Notes on a minibinder for a SET domain-containing protein from Candidatus Kaiserbacteria

Target, a SET domain-containing protein from Candidatus Kaiserbacteria: MSSEPHAVRPRPGLGSGLFAARRFLKGEFVVEYTGERIPTSYADTLSSRYLFEVDDAWTIDAGEERHKGRFVNHSCAPNCEASARGGRIFIHAARAIAAGEELTIDYGDEYFDEFIRPVGCKCRQCSEQ
Starting minibinder, the first running best: QKKLSDRGENVIGRYAENASDEQVKKYILKKIARRIIRRYGLSDKLFPEIYEILLEEWERLNQ

Backbone model:
């Protein structure tokens, strides 16, 4: 229904992002990184761009756009944090988040160095420098 | 300083989507090399050598 706690919206210069549609408190659940749950050894053979490795055994493939977690962008000063539980990835607020803020996580150094650093990080913190 | 919205580039959520299939596969091979190091308690200094071995085998298999 139309009262979702977050919405996918254009992010000028960045394509799309996921935005808070209401306030979130520190520690509050924000969104699950949903997708097809596949063995990591199988995921390693794919060239899908929306793989989230849960552990050595399981990876989540959010290849379809209905999976809202795939729209959570990287930030060097993120307001959310991802954690694994029971083979699933849950994203929680790392601080209070106002309605209208973009929801972001730290993608990690390996992803950053491979895909972000070569083209320049476009997160709010890096663009304000 | 220039704001992110003024750059007109696709970023995040699209970083890996805009990468070539080769770049994504190389990233996966780097992850595998780090997994080998972690699982067997190897020195991080071996990463370049292990990665190069994996890369050479992957390229050979894709001939």

Every structure and every binding outcome described here comes from a computer model's prediction; none has been measured in a laboratory.

The first candidate makes two replacements in the binder, I12K in its strand and I28Y in its second helix. It is predicted to bind more weakly than the running best, so neither is kept. In the running best, I12 packs against the target's Y107 and I28 against the target's D44. With both changed, the model no longer settles on a placement for the binder, so no new contacts can be read. Lysine's charge probably suits the spot beside Y107 less well than isoleucine's greasy side chain, but the pair cannot be separated.

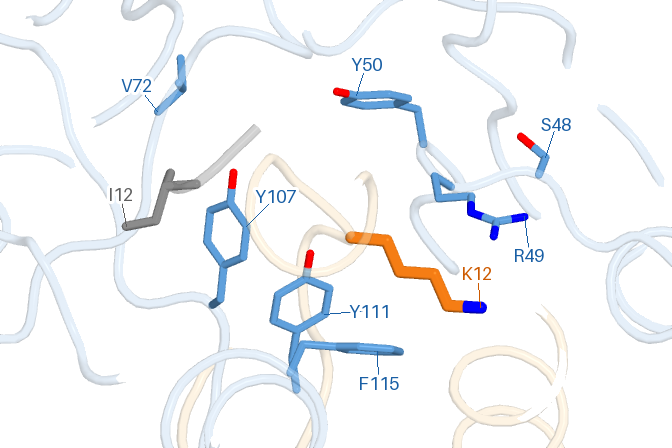
Binder replacement I12K near the target's R49, Y107, Y111 and F115, with the old side chain gray, the new one orange and the target's residues blue. In every panel, a dashed line is a polar contact in that particular model; a bond that most other predictions lack is treated as absent in the text.

The next candidate carries one replacement, S5F, in the loop near the binder's start. Its predicted binding is essentially unchanged, and the running best stays as it was. S5 has no lasting contact with the target, and F5 manages only a light touch on the target's A84, while the whole binder shifts a little. A large aromatic ring probably adds little when it finds so little surface to cover.

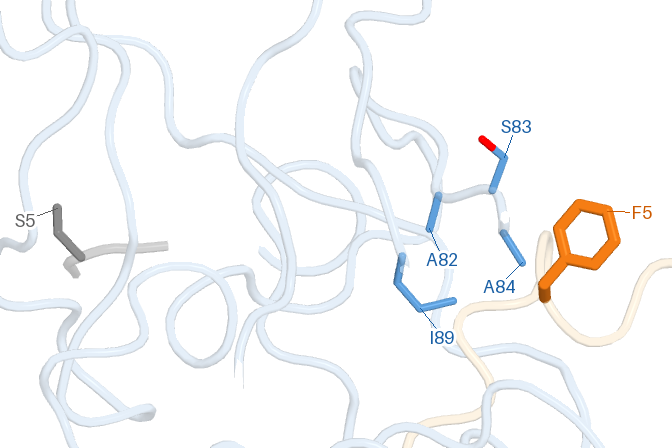
Binder replacement S5F near the target's A82, S83, A84 and I89.

Two replacements come together in this candidate: V11L in the strand and V24I in the second helix. The modelled interaction is about as strong as before, and neither is carried forward. Position 11 has no steady contact before or after. V24 packs on the target's R49 and F115, whereas I24 keeps only F115. Elsewhere, R38 gains a salt bridge with the target's E53, but D21 loses its own with R49 and Q23 leaves F115. These gains and losses may roughly cancel.

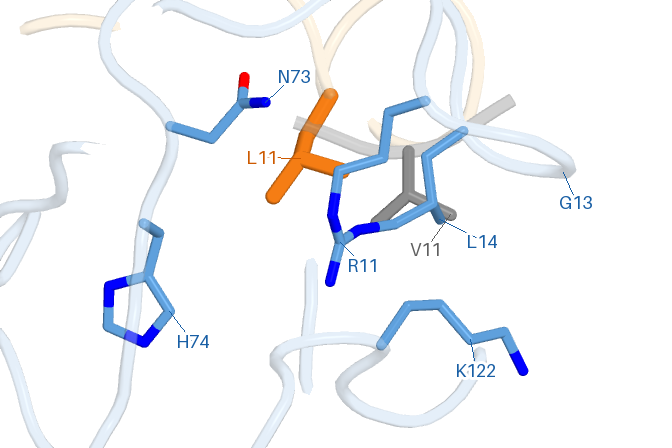
Binder replacement V11L, drawn with the target's R11, L14, N73 and K122.

The loop position returns with S5Y as the only replacement. The complex is predicted to be neither stabilized nor destabilized, so S5 remains. Y5, like the serine before it, makes no steady contact with the target. Two strand neighbors do gain packing, V11 on the target's F52 and I12 on its R49, yet the prediction does not reward them. The contacts alone do not explain why.

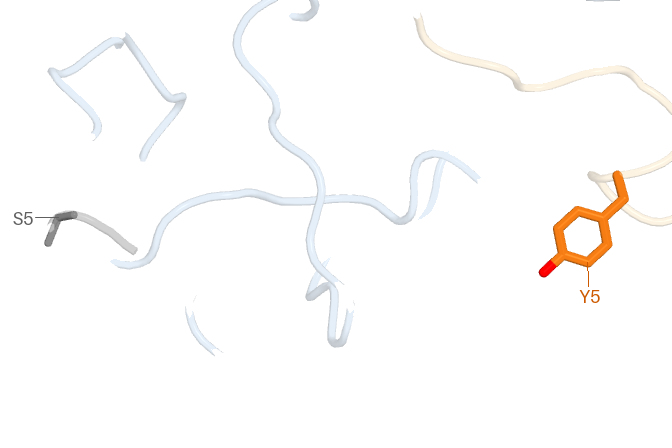
Binder replacement S5Y, with no target residue close enough to be drawn.

This candidate pairs S5K in the loop with I12L in the strand. It is predicted to bind about as well as the running best, and both positions revert. K5 only grazes the target's D106. L12 trades Y107 for packing on the target's R49, L51, Y111 and F115, and its backbone pairs with that of L51; V11 picks up the contact with Y107. Leucine keeps the greasy character of isoleucine, which may be why position 12 tolerates it here, though the richer contacts bring no predicted gain.

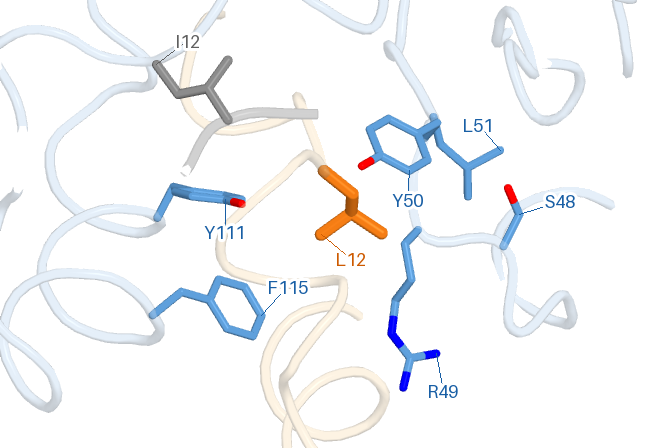
Binder replacement I12L near the target's R49, L51, Y111 and F115.

Here the second helix changes twice, with Y27L and R35Y. Together they are predicted to weaken binding by a large margin, and both are dropped. Y27 lies against the target's E110, Y111, E114 and F115, while R35 forms salt bridges with the target's D44, E53 and D56. The model finds no dependable placement for the altered binder. Losing an aromatic ring and a positive charge together plausibly hurts, but this candidate cannot say which matters more.

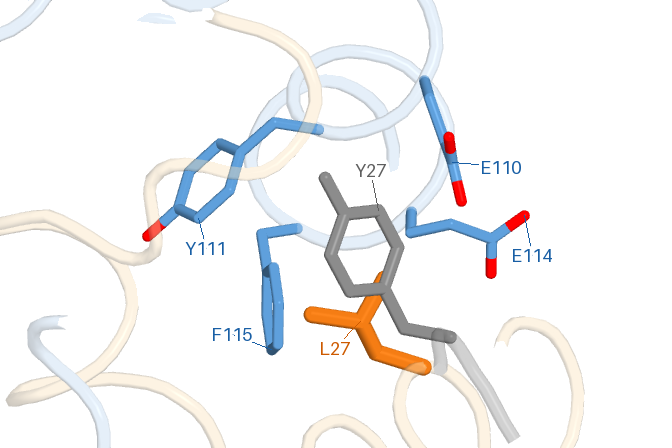
Binder replacement Y27L near the target's E110, Y111, E114 and F115.

R35D is a single replacement in the second helix. It is predicted to destabilize the complex, and R35 stays. This arginine faces three acidic target residues, D44, E53 and D56, and bridges to all of them. Aspartate brings a negative charge to the same place, and the binder's position becomes uncertain in the model. Repulsion between like charges is the likely reason, and here no second replacement confuses the reading.

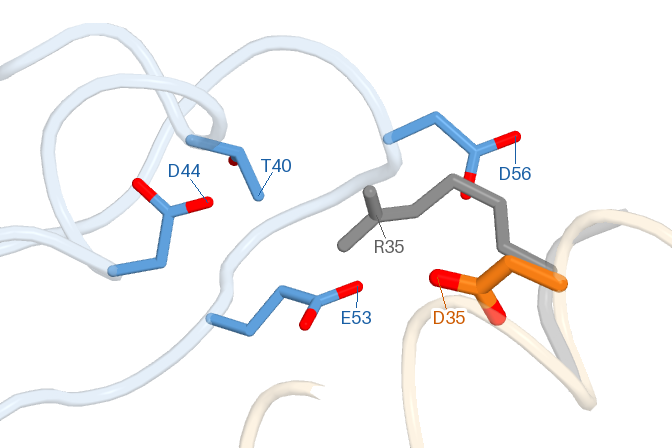
Binder replacement R35D near the target's D44, E53 and D56.

Two neighboring strand residues change in this candidate, V11L and I12M. It is predicted to bind more tightly than the running best, so both are carried forward. V11 had no steady contact; L11 now packs on the target's Y33, F52, I105 and Y107. M12 leaves Y107 for R49, and its backbone pairs with the target's Y50 and L51. N10 also gains a hydrogen bond to E53, and K31 a salt bridge with D44. Better burial of greasy side chains may contribute, but the credit belongs to the pair.

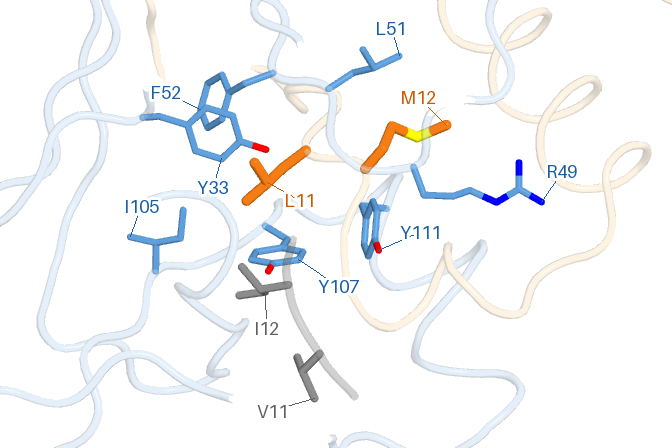
Binder replacements V11L and I12M near the target's Y33, R49, L51, F52, I105 and Y107.

From this new running best, the next candidate makes the replacements L11D in the strand and E17F in the first helix. Its modelled interaction gets weaker, and both are rejected. D11 gives up all four of L11's packing partners and only brushes the target's S16 and F71. E17 had packed on the target's Y50 and hydrogen-bonded to it; F17 touches Y50 and R49 lightly. N10 and K31 also lose their polar contacts with E53 and D44. A charged aspartate is probably a poor stand-in for leucine in that greasy setting, though E17F may share the blame.

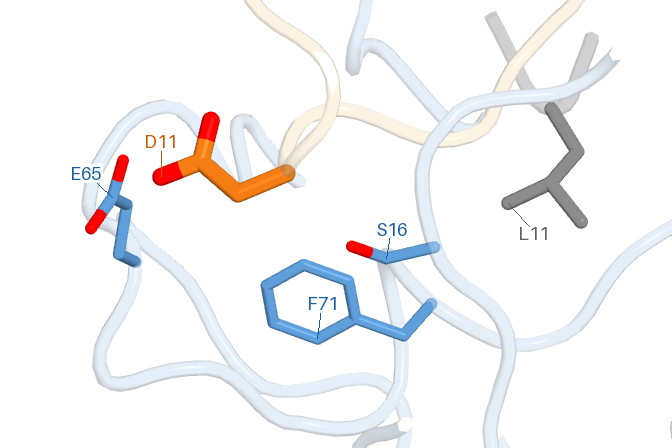
Binder replacement L11D near the target's S16, E65 and F71.

R7S in the loop and Y27H in the second helix are tried together. This candidate is predicted to bind worse, and the running best is unchanged. R7 only grazes the target's V54, and S7 only grazes G108. H27 still packs on the target's E114 and F115 but no longer on E110 or Y111. The binder's first residues gain contacts with S83 and E81, while N10 loses its hydrogen bond to E53. Histidine's smaller ring may cover less of the target than tyrosine's, but the two replacements remain entangled.

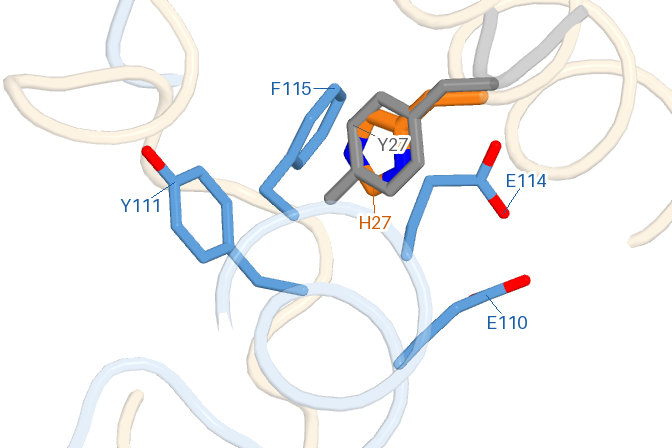
Binder replacement Y27H near the target's E110, Y111, E114 and F115.

Both strand positions change again, this time as L11P and M12A. The pair is predicted to weaken binding, and L11 and M12 stay. P11 packs on the target's R49 and Y111 instead of L11's four partners. A12 packs on Y107 and its backbone bonds to Y107 and Y111, but the pairing with Y50 and L51 is gone, as is the backbone pairing of G13 with R49. Proline's rigid backbone and alanine's small side chain both plausibly fit this strand poorly.

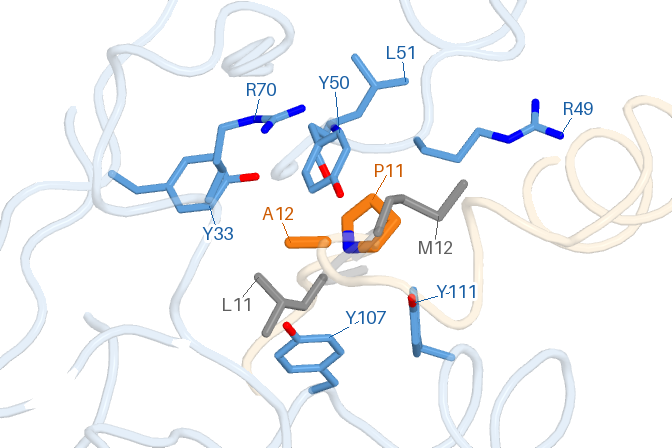
Binder replacements L11P and M12A near the target's Y33, R49, Y50, L51, Y107 and Y111.

The single replacement R14Q sits at the start of the first helix. It is predicted to strengthen binding, and Q14 joins the running best. The local contacts hardly differ: both side chains pack on the target's L14 and S16 and hydrogen-bond to the backbone of S16. Elsewhere, R39 gains a salt bridge with D56 and Q23 packs on E114, while M12 loses its backbone pairing with L51. Since R14 had no acidic partner among its contacts, its charge may simply have been unnecessary, but the contacts do not settle the matter.

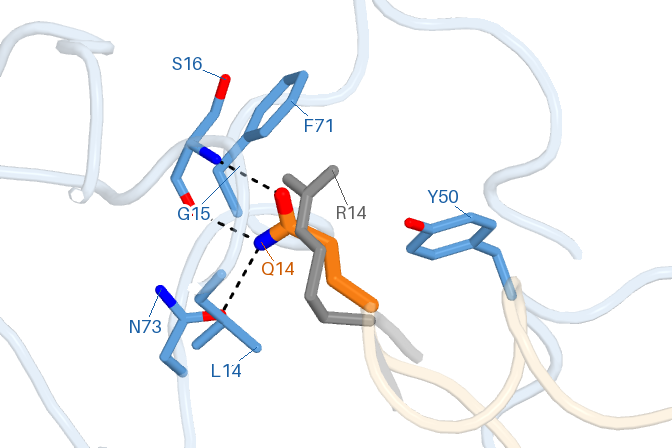
Binder replacement R14Q near the target's L14, G15, S16 and Y50.

A16W places the largest natural side chain in the first helix. The complex is predicted to be strongly destabilized, so A16 is retained. The alanine packs on the target's Y111 and F115, and its backbone hydrogen-bonds to R49 and Y111. W16 packs on R49 and F115, but those backbone bonds disappear, the binder shifts, and neighboring E17 loses its contacts with R49 and Y50. Tryptophan is probably too bulky for this close approach.

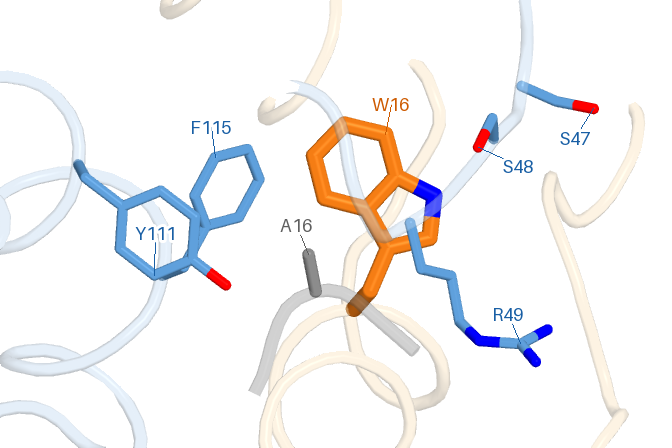
Binder replacement A16W near the target's S48, R49, Y111 and F115.

This candidate combines K3I in the opening loop with R39E in the second helix. It is predicted to bind more weakly, and neither is kept. K3 had no steady contact, while I3 packs on the target's F52 and A84. At the other site, R39's salt bridge with D56 is replaced by a glutamate held close to that same acid. The like charges offer a plausible reason for the loss, although K3I has not been tested alone.

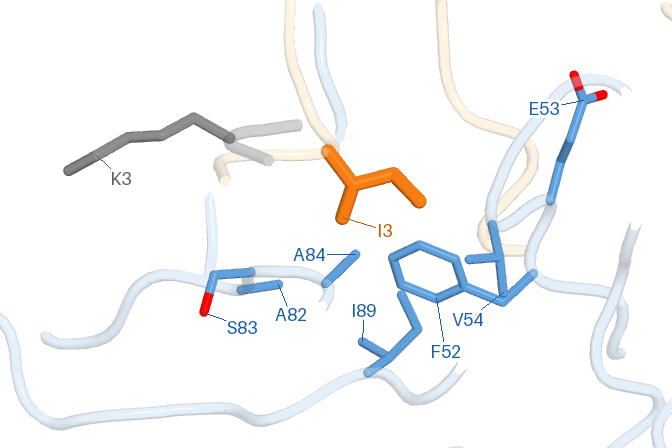
Binder replacement K3I near the target's F52, V54, A84 and I89.

G13A, just after the strand, is joined by K31P in the second helix. Binding is predicted to become much weaker, and both are discarded. G13 pairs backbone to backbone with the target's R49, and K31 forms a salt bridge with E53. Neither contact can be traced afterward, because the model gives no reliable placement. Proline tends to disrupt the middle of a helix and also removes lysine's charge, so K31P is a plausible culprit, but the role of G13A stays open.

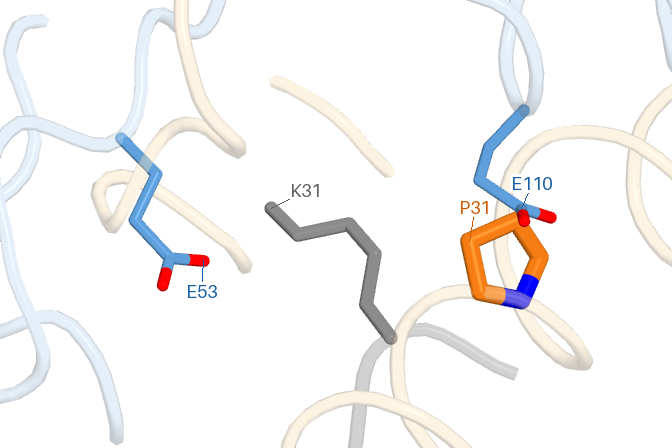
Binder replacement K31P near the target's E53 and E110.

Two replacements near the front of the binder, R7L in the loop and N10V in the strand, make up this candidate. It is predicted to bind far better than the running best, and both are carried forward. R7 had no steady contact; L7 packs on the target's A82, S83, A84 and I89. N10 packed on F52, and V10 keeps that while adding Y107 and Y111. K3 also gains contacts with D106 and G108, though R38 loses its salt bridge with D56. Greasy side chains probably suit these largely nonpolar surroundings, but the gain belongs to the two together.

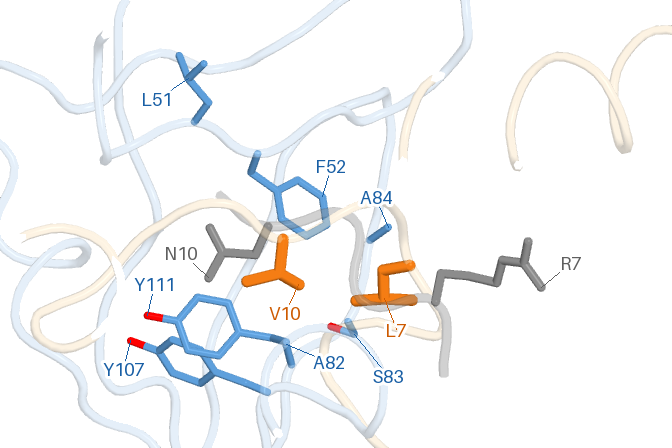
Binder replacements R7L and N10V near the target's F52, A82, S83, A84, Y107 and Y111.

L7E in the loop is now combined with Y27H in the second helix. The modelled interaction becomes far weaker, and L7 and Y27 remain. E7 stays near A82, S83, A84 and I89 but touches them only lightly, and K2 and K3 lose their nearby packing. H27 still reaches E114 and F115 and even regains E110. A negative charge probably sits badly among these mostly nonpolar neighbors; how much Y27H adds to the loss is unknown.

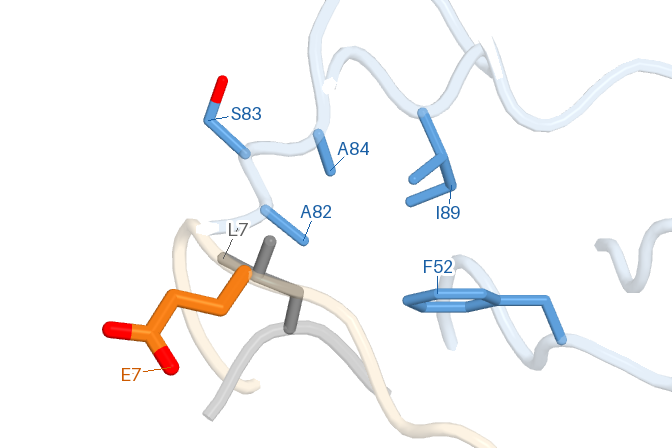
Binder replacement L7E near the target's F52, A82, S83, A84 and I89.

The strand is tested once more with L11F alone. It is predicted to bind worse than the running best, so the leucine holds its place. L11 now packs on the target's R49 and L51, with its backbone paired to Y50 and L51. F11 keeps the pairing with L51 but not with Y50, and packs on L51 and F115. Meanwhile V24 loses its own contact with F115, perhaps because the larger ring crowds it.

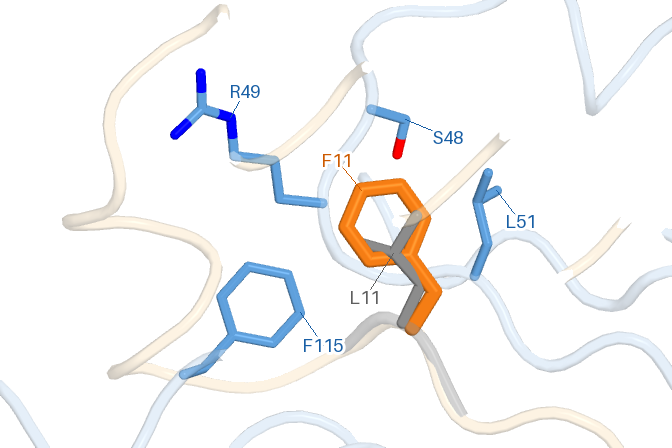
Binder replacement L11F near the target's S48, R49, L51 and F115.

G13R puts a long, charged side chain just after the strand. It is predicted to weaken binding greatly, and G13 stays. The glycine lightly touches R49, Y50, R70, Y107 and Y111. R13 pairs its backbone with R49 and packs on Y50, but its positive charge lies close to the target's R70. Around it, Q14 loses its hydrogen bond to the backbone of S16, and A16 its packing on Y111. Both the size and the charge of arginine plausibly count against it here.

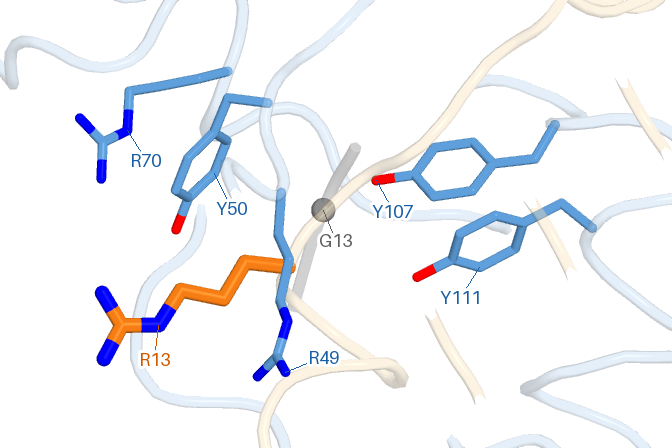
Binder replacement G13R near the target's R49, Y50, R70, Y107 and Y111.

The best design overall is therefore the running best that carries R7L, N10V, V11L, I12M and R14Q, and it is predicted to bind far more tightly than the starting minibinder.

Final minibinder: QKKLSDLGEVLMGQYAENASDEQVKKYILKKIARRIIRRYGLSDKLFPEIYEILLEEWERLNQ

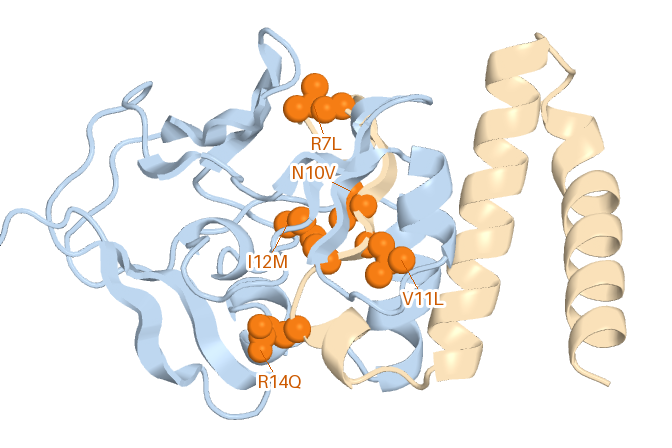
The whole final complex, with the target pale blue, the binder pale orange and the side chains that differ from the start shown as orange spheres.

Taken together, the predictions favor a binder with a greasy front edge, a slim turn and a positively charged second helix. At positions 7 and 10, leucine and valine cover the target's A82 to A84, I89, F52, Y107 and Y111, and glutamate at 7 looks unwelcome. At 11 and 12, leucine and methionine do best as a pair. Phenylalanine at 11 is disfavored on its own, and aspartate or proline there fared poorly in company. Leucine at 11 brought no gain when paired with V24I, so it is not a sure improvement by itself.

Positions 13 and 16 favor small residues: arginine at 13 and tryptophan at 16 are each strongly disfavored alone. Position 14 favors neutral, polar glutamine over arginine. Position 5 seems indifferent to its side chain, at least in the starting design.

On the second helix, the target's D44, E53 and D56 call for positive charge. R35 has the clearest support, since aspartate there is harmful alone; K31 and R39 fit the same pattern, but their replacements were tested only in pairs. Y27 is worth keeping against E114 and F115, with similar caution, because leucine and histidine were never tried there alone. The main things to avoid are acids facing this acidic patch, charge among the greasy contacts, and bulk where the binder's backbone runs close to R49.